Client: The target is a bacterial small, acid-soluble spore protein of the alpha/beta type. Where does my nanobody sit on it?

Target: MSGKKNKKIDLKNLEPEEKLKYEIAEELGLLDKVMQNGWRSLSSKETGRIGGMITRRKRMQQAEDNGRKDQEVQ

Starting nanobody: QVQLQESGGGLVQAGGSLRLSCAASGSTDDIRRMGWYRQAPGKEREFVAAISYFGKTDYRDSVKGRFTISRDNAKNTVYLQMNSLKPEDTAVYYCAASEIAYPGPPDYWGQGTQVTVSS

The two are predicted to dock like this:
Amino acid sequence: MSGKKNKKIDLKNLEPEEKLKYEIAEELGLLDKVMQNGWRSLSSKETGRIGGMITRRKRMQQAEDNGRKDQEVQ
Amino acid sequence: QVQLQESGGGLVQAGGSLRLSCAASGSTDDIRRMGWYRQAPGKEREFVAAISYFGKTDYRDSVKGRFTISRDNAKNTVYLQMNSLKPEDTAVYYCAASEIAYPGPPDYWGQGTQVTVSS
Repeated sequence: MSGKKNKKIDLKNLEPEEKLKYEIAEELGLLDKVMQNGWRSLSSKETGRIGGMITRRKRMQQAEDNGRKDQEVQ
Repeated sequence: QVQLQESGGGLVQAGGSLRLSCAASGSTDDIRRMGWYRQAPGKEREFVAAISYFGKTDYRDSVKGRFTISRDNAKNTVYLQMNSLKPEDTAVYYCAASEIAYPGPPDYWGQGTQVTVSS
């Protein structure tokens, strides 16, 4: 089952939240490990790095949206 | 199997620009990284730039800021925009592709396109 990486995950058909996880994994050099061995193969440190970056990107997007709205009200 | 077709090479004066293209065809679903290498006469082939599936880029230090790699996943095509070209950039440029996103030896190679930068 787990010997064929292209049969488990189709990167072309990811939902937006899943796509963000794979993008961050790629940025951190973890994409191959995930594609071959699954998300469960990551250490707690690796998982924490991905989670932290997801949170960071969501905060940056939220701050940008709020800043725009505040500026318009002013 | 994957075939890589390069285009866009040619002769240009120092300070000029060229844009290289490389289209991949065949069994492309497993390609995770595409990039460019170059080889000048009498020298070993050297890494120039690469881009992974989601857009992470890597550059040789000597081209950083002058060359930009980009990718169109729908067309399985990678582009190398080469600005501020120098005579030292003269080489045969090879497109390469890998089934692994991590940097390492490519799995597939194109036939190469000549770039000549005159002073």

Consultant: On an acidic helical surface and its neighboring loops. Numbering each chain sequentially, CDR1 meets target L11 and K12, CDR2 centers on target E26, and CDR3 reaches target L31 and D32. All structures and binding outcomes here are computed predictions, not measurements.

Client: What happens with D30->H and F54->M in the nanobody?

Consultant: The pair ranks worse than the start, with no reliable placement. D30 only grazes the target, whereas F54 lies against target L11, K19, Y22, E23 and E26. Flexible methionine may fill that patch less well than a ring.

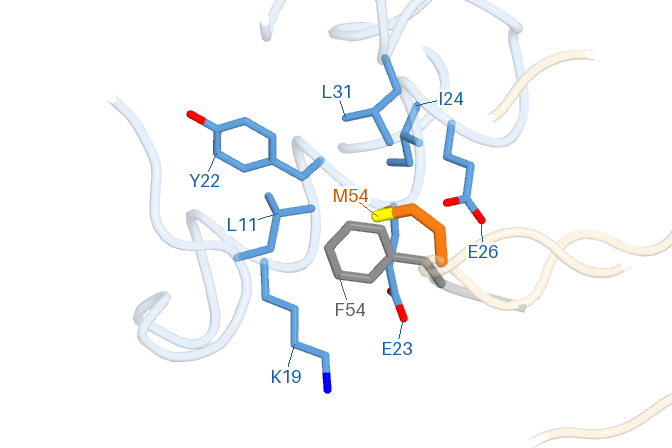
F54->M is overlaid on the earlier pose near target L11, Y22 and E26, with the old side chain gray, the new orange and target residues blue. Here and below, any dashes link polar atoms that lie close in one sampled model; the discussion ignores those that don't recur across predictions.

Client: And Y53->I with K56->N?

Consultant: The modelled interaction gets weaker, and its geometry is uncertain. Y53 rests on target L11, and K56 on target E26 and E27. Losing an aromatic ring or a positive charge beside those glutamates could each matter.

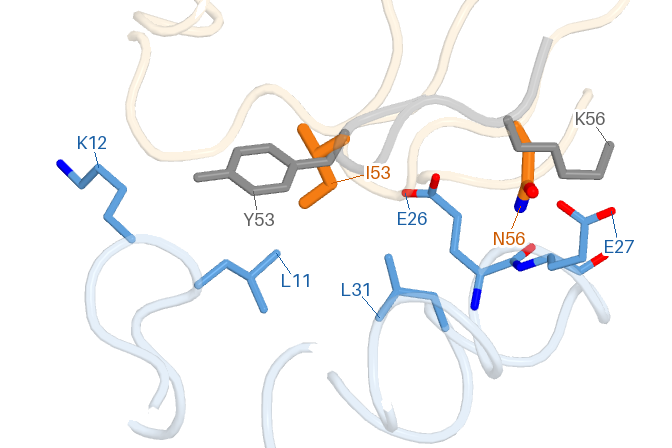
Y53->I and K56->N are superimposed on the earlier pose beside target L11, E26 and E27.

Client: What about D30->S and Y53->A?

Consultant: This step ranks worse, without a settled pose. Alanine probably cannot cover target L11 as tyrosine does, though the loss of D30's charge may contribute.

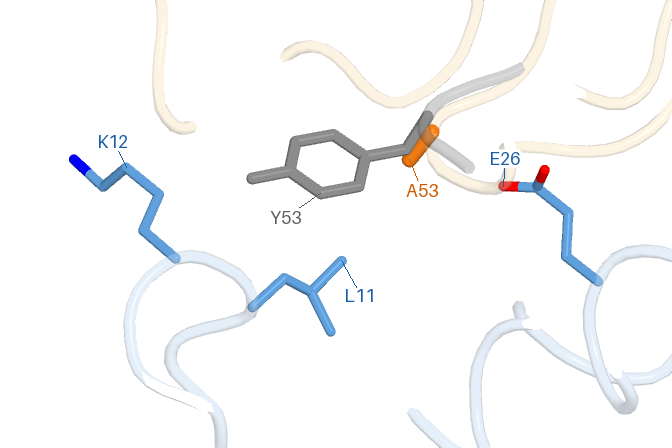
Y53->A is set into the earlier pose near target L11, K12 and E26.

Client: How do S52->N and Y102->D fare?

Consultant: They are predicted to diminish binding, and no clear arrangement emerges. Asparagine may crowd target E26, where the small serine fits. Y102 makes a backbone hydrogen bond with target D32, so aspartate there could bring like charges together.

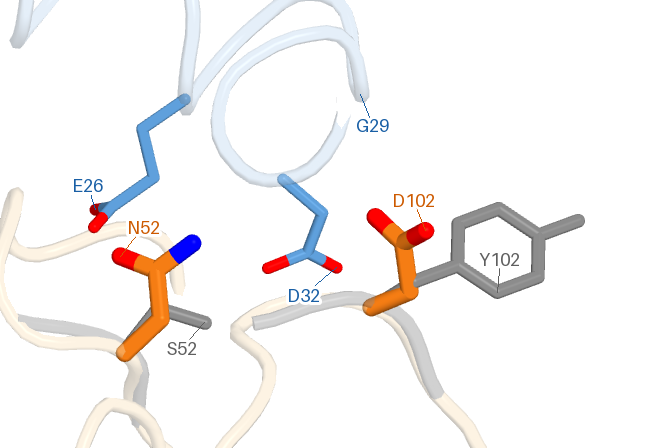
S52->N and Y102->D are overlaid on the earlier pose by target E26, G29 and D32.

Client: Suppose the changes are R32->M and K56->H?

Consultant: That variant ranks worse and cannot be placed reliably. Binder R32 leans on target L11, which methionine might also do, but mostly neutral histidine would lack lysine's attraction to target E26 and E27.

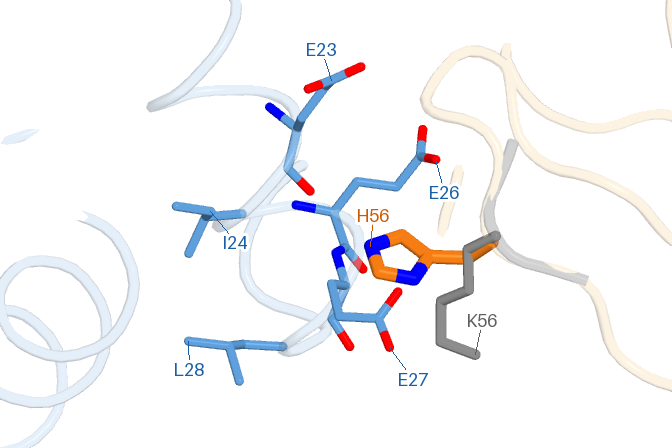
K56->H appears on the earlier pose beside target E23, E26 and E27.

Client: And D29->G with K56->A?

Consultant: Modelled binding weakens, leaving the docking unresolved. The changes remove binder D29's salt bridge to target K12 and the lysine beside target E26 and E27, plausibly costing attraction at both spots.

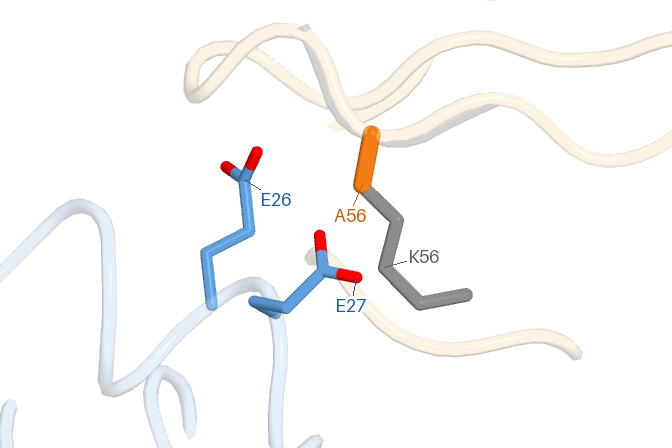
K56->A is mapped onto the earlier pose next to target E26 and E27.

Client: What do G55->Y and I100->L do?

Consultant: They rank better, making this the current lead. Leucine sits against target D32 as isoleucine does, while Y55 has no stable contact, losing glycine's backbone bond to target E26. Binder S52 gains a hydrogen bond to target E26, and Y53 one to target K12's backbone, but D29's salt bridge and K56's contacts with E26 disappear. This mixed exchange does not clearly explain the gain.

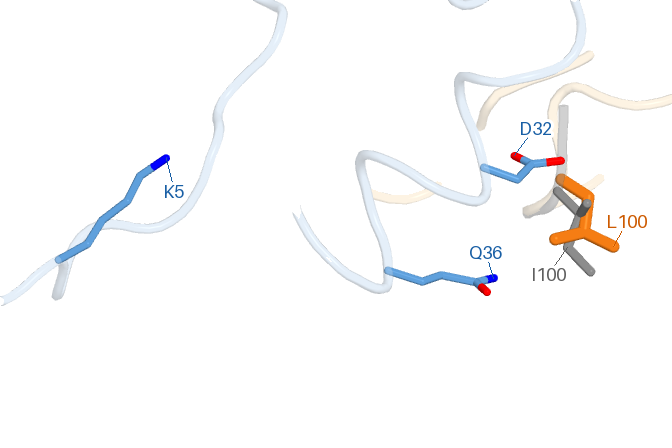
I100->L is shown with target K5, D32 and Q36.

Client: On that lead, what about S52->G and Y102->L?

Consultant: The modelled interaction gets stronger, and both changes carry forward. Glycine gives up serine's hydrogen bond to target E26. L102 keeps the backbone bond to target D32 and adds contact with target G29. Binder D29's salt bridge returns, and Y55 and K56 form backbone bonds with target E26, although Y53 loses its bond to target K12. Smaller side chains may let both loops settle closer.

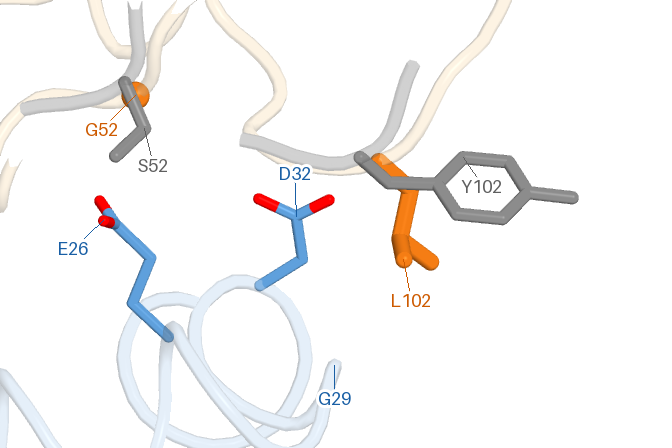
S52->G and Y102->L appear with target E26, G29 and D32.

Client: How about D30->R and K56->I?

Consultant: This ranks far worse than the current lead. In the lead, D30 forms a salt bridge with target K8; arginine finds no lasting partner. The nanobody shifts, with I56 against target K19, L20 and E23 instead of E26 and E27. Both changes plausibly spoil the charge match.

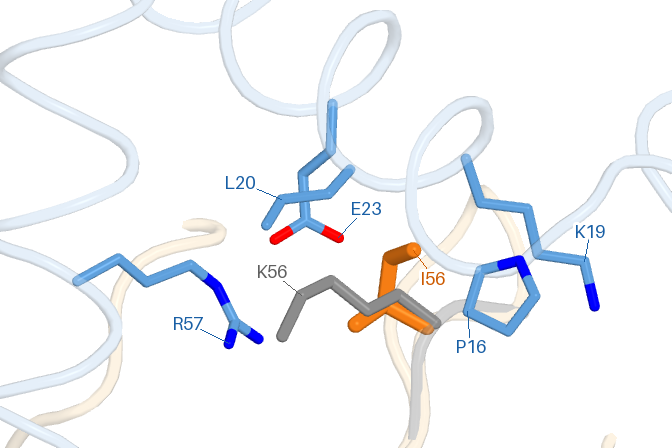
K56->I is shown near target K19, L20 and E23, with the old binder laid onto the new pose.

Client: And Y53->V with L100->T?

Consultant: They are predicted to diminish binding. Valine retains tyrosine's contacts with target L11 and E26, and threonine hydrogen-bonds to target D32. However, binder D29's salt bridge and L102's backbone bond vanish, and binder R32 moves from target L11 to M35. The cost may lie in these indirect shifts.

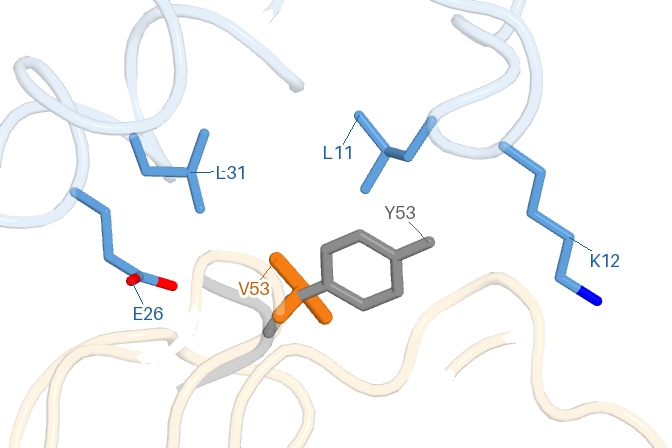
Y53->V is drawn among target L11, K12, E26 and L31.

Client: What follows from D29->E and Y53->H?

Consultant: A far worse ranking, with no dependable pose. Glutamate keeps the charge but lengthens the side chain facing target K12, while histidine offers target L11 a smaller, more polar ring. Either could be responsible.

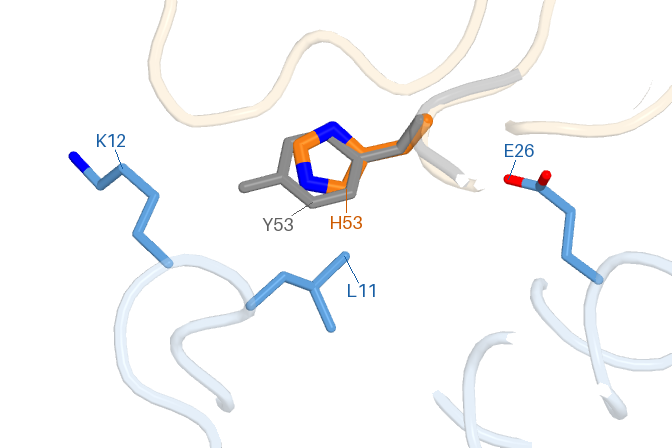
Y53->H is superimposed on the earlier pose near target L11, K12 and E26.

Client: What about G52->P and F54->T?

Consultant: The modelled interaction becomes much weaker, and placement is uncertain. Proline may distort CDR2 beside target E26, and threonine seems too small for F54's patch, which in the lead includes target L31.

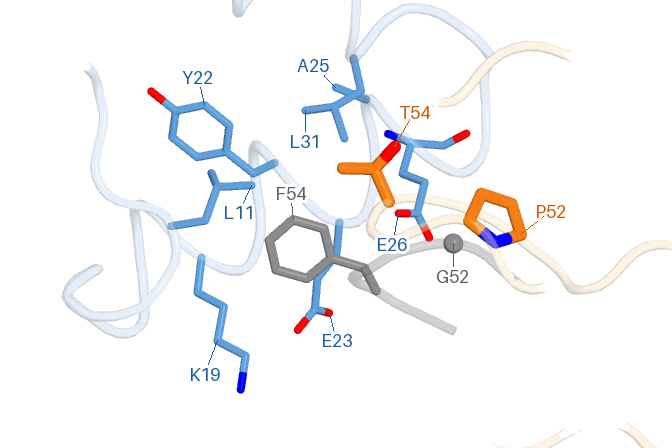
G52->P and F54->T are laid onto the earlier pose by target Y22, E26 and L31.

Client: And F54->Y with K56->Y?

Consultant: The ranking is essentially unchanged, so the current lead stays. In a different pose, Y54 keeps most of phenylalanine's neighbors and hydrogen-bonds to target E26. Y56 leaves target E26 and E27 for P16, K19, L20, E23 and R57. New packing may offset the lost charge.

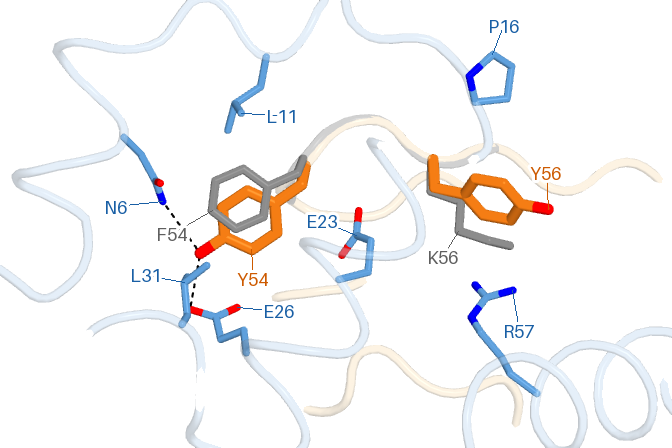
F54->Y and K56->Y appear near target P16, E23 and E26, with the old binder fitted onto the new pose.

Client: How do R32->L and Y55->G fare?

Consultant: They are predicted to boost binding, and this becomes the current lead. Binder L32 only brushes target L11, D32 and M35, replacing arginine's firmer contact with L11. Position 55, glycine again, keeps its backbone bond to target E26, and F54 now also reaches target L14. Trimming bulk may help the ring seat, but neither change can be credited alone.

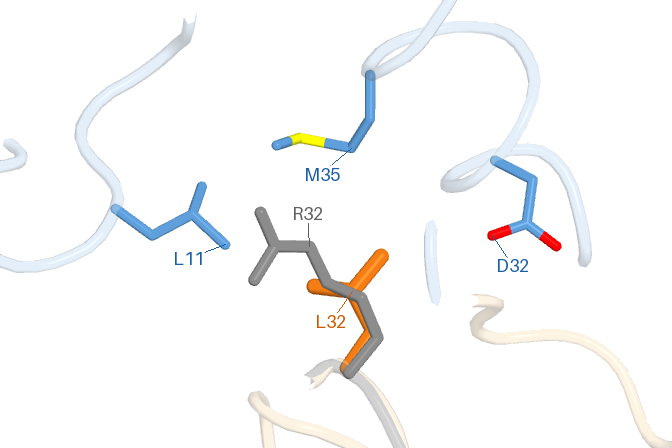
R32->L is shown beside target L11, D32 and M35.

Client: From there, D30->Q and K56->E?

Consultant: That step ranks far worse, with no trustworthy docking. Neutral glutamine cannot keep the salt bridge to target K8, and glutamate at 56 would probably be repelled by target E26 and E27.

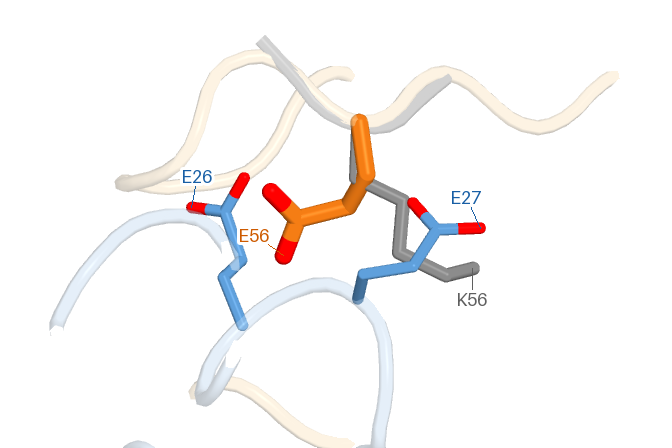
K56->E is overlaid on the earlier pose beside target E26 and E27.

Client: What about F54->Q and L102->V?

Consultant: Predicted binding diminishes sharply, and no clear pose remains. Polar glutamine likely suits target L11, L14, Y22 and L31 poorly, while valine may fall short of target G29.

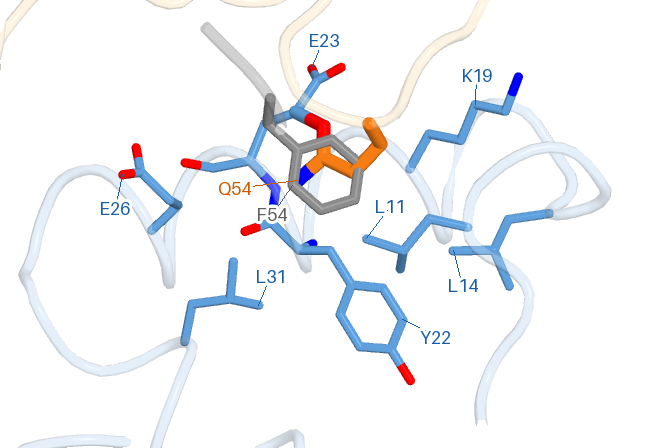
F54->Q is drawn among target L11, L14, Y22 and L31.

Client: And G52->T with L100->N?

Consultant: The modelled interaction gets much weaker, without a defined placement. Branched threonine may crowd target E26, which glycine only skims, and asparagine replaces leucine's nonpolar surface against target D32. Their effects cannot be separated.

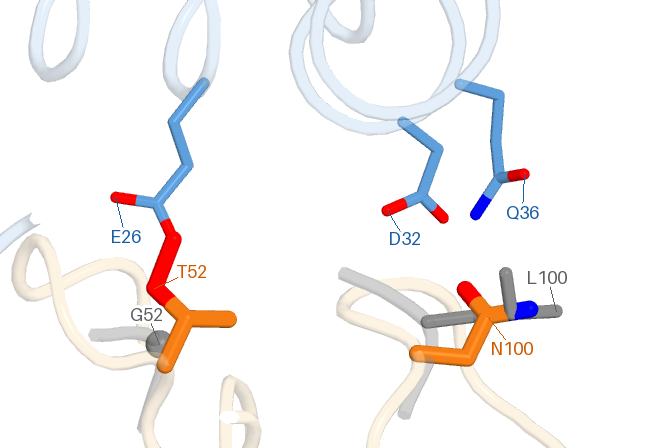
G52->T and L100->N appear with target E26, D32 and Q36.

Client: What do Y53->A and A101->K do?

Consultant: They rank far worse, leaving the pose uncertain. The ring against target L11 is gone, and long, charged lysine may not fit where A101 nestles against target L31 and makes a backbone bond with target D32.

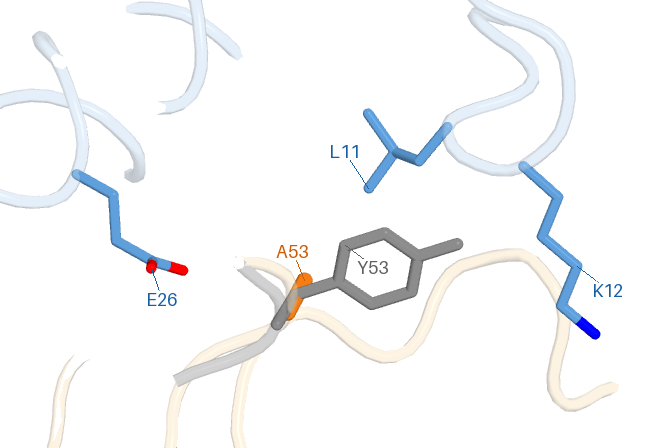
Y53->A is shown with target L11, K12 and E26.

Client: Which design ranks best overall?

Consultant: The one carrying R32->L, S52->G, I100->L and Y102->L. It ranks far better than the start, with moderate confidence in its predicted interface.

Its sequence: QVQLQESGGGLVQAGGSLRLSCAASGSTDDILRMGWYRQAPGKEREFVAAIGYFGKTDYRDSVKGRFTISRDNAKNTVYLQMNSLKPEDTAVYYCAASELALPGPPDYWGQGTQVTVSS

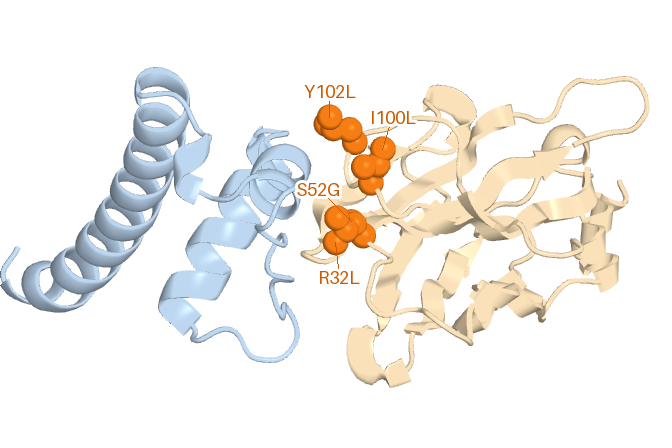
The whole complex shows the target in pale blue and the binder in pale orange, with side chains that differ from the start as orange spheres.

Client: So what does this target want from a binder?

Consultant: The predictions favor a CDR2 whose positions 53 to 56 make backbone hydrogen bonds with target E26. They prefer tyrosine at 53 against target L11, an aromatic ring at 54 among the target's leucines and Y22, and lysine at 56 beside its glutamates, though tyrosines at both 54 and 56 rank similarly. Glycine suits 52 and is sufficient at 55.

In CDR1, aspartates at 29 and 30 pair with target K12 and K8, and 32 need not be charged. In CDR3, L100, small A101 and L102 cover target G29, L31 and D32. Because the changes come in pairs, each preference is an inference, but the predictions argue against nonaromatic residues at 53 or 54, reversed charges at 30 or 56, bulk at 52 or 101, and polar replacements at 100 to 102.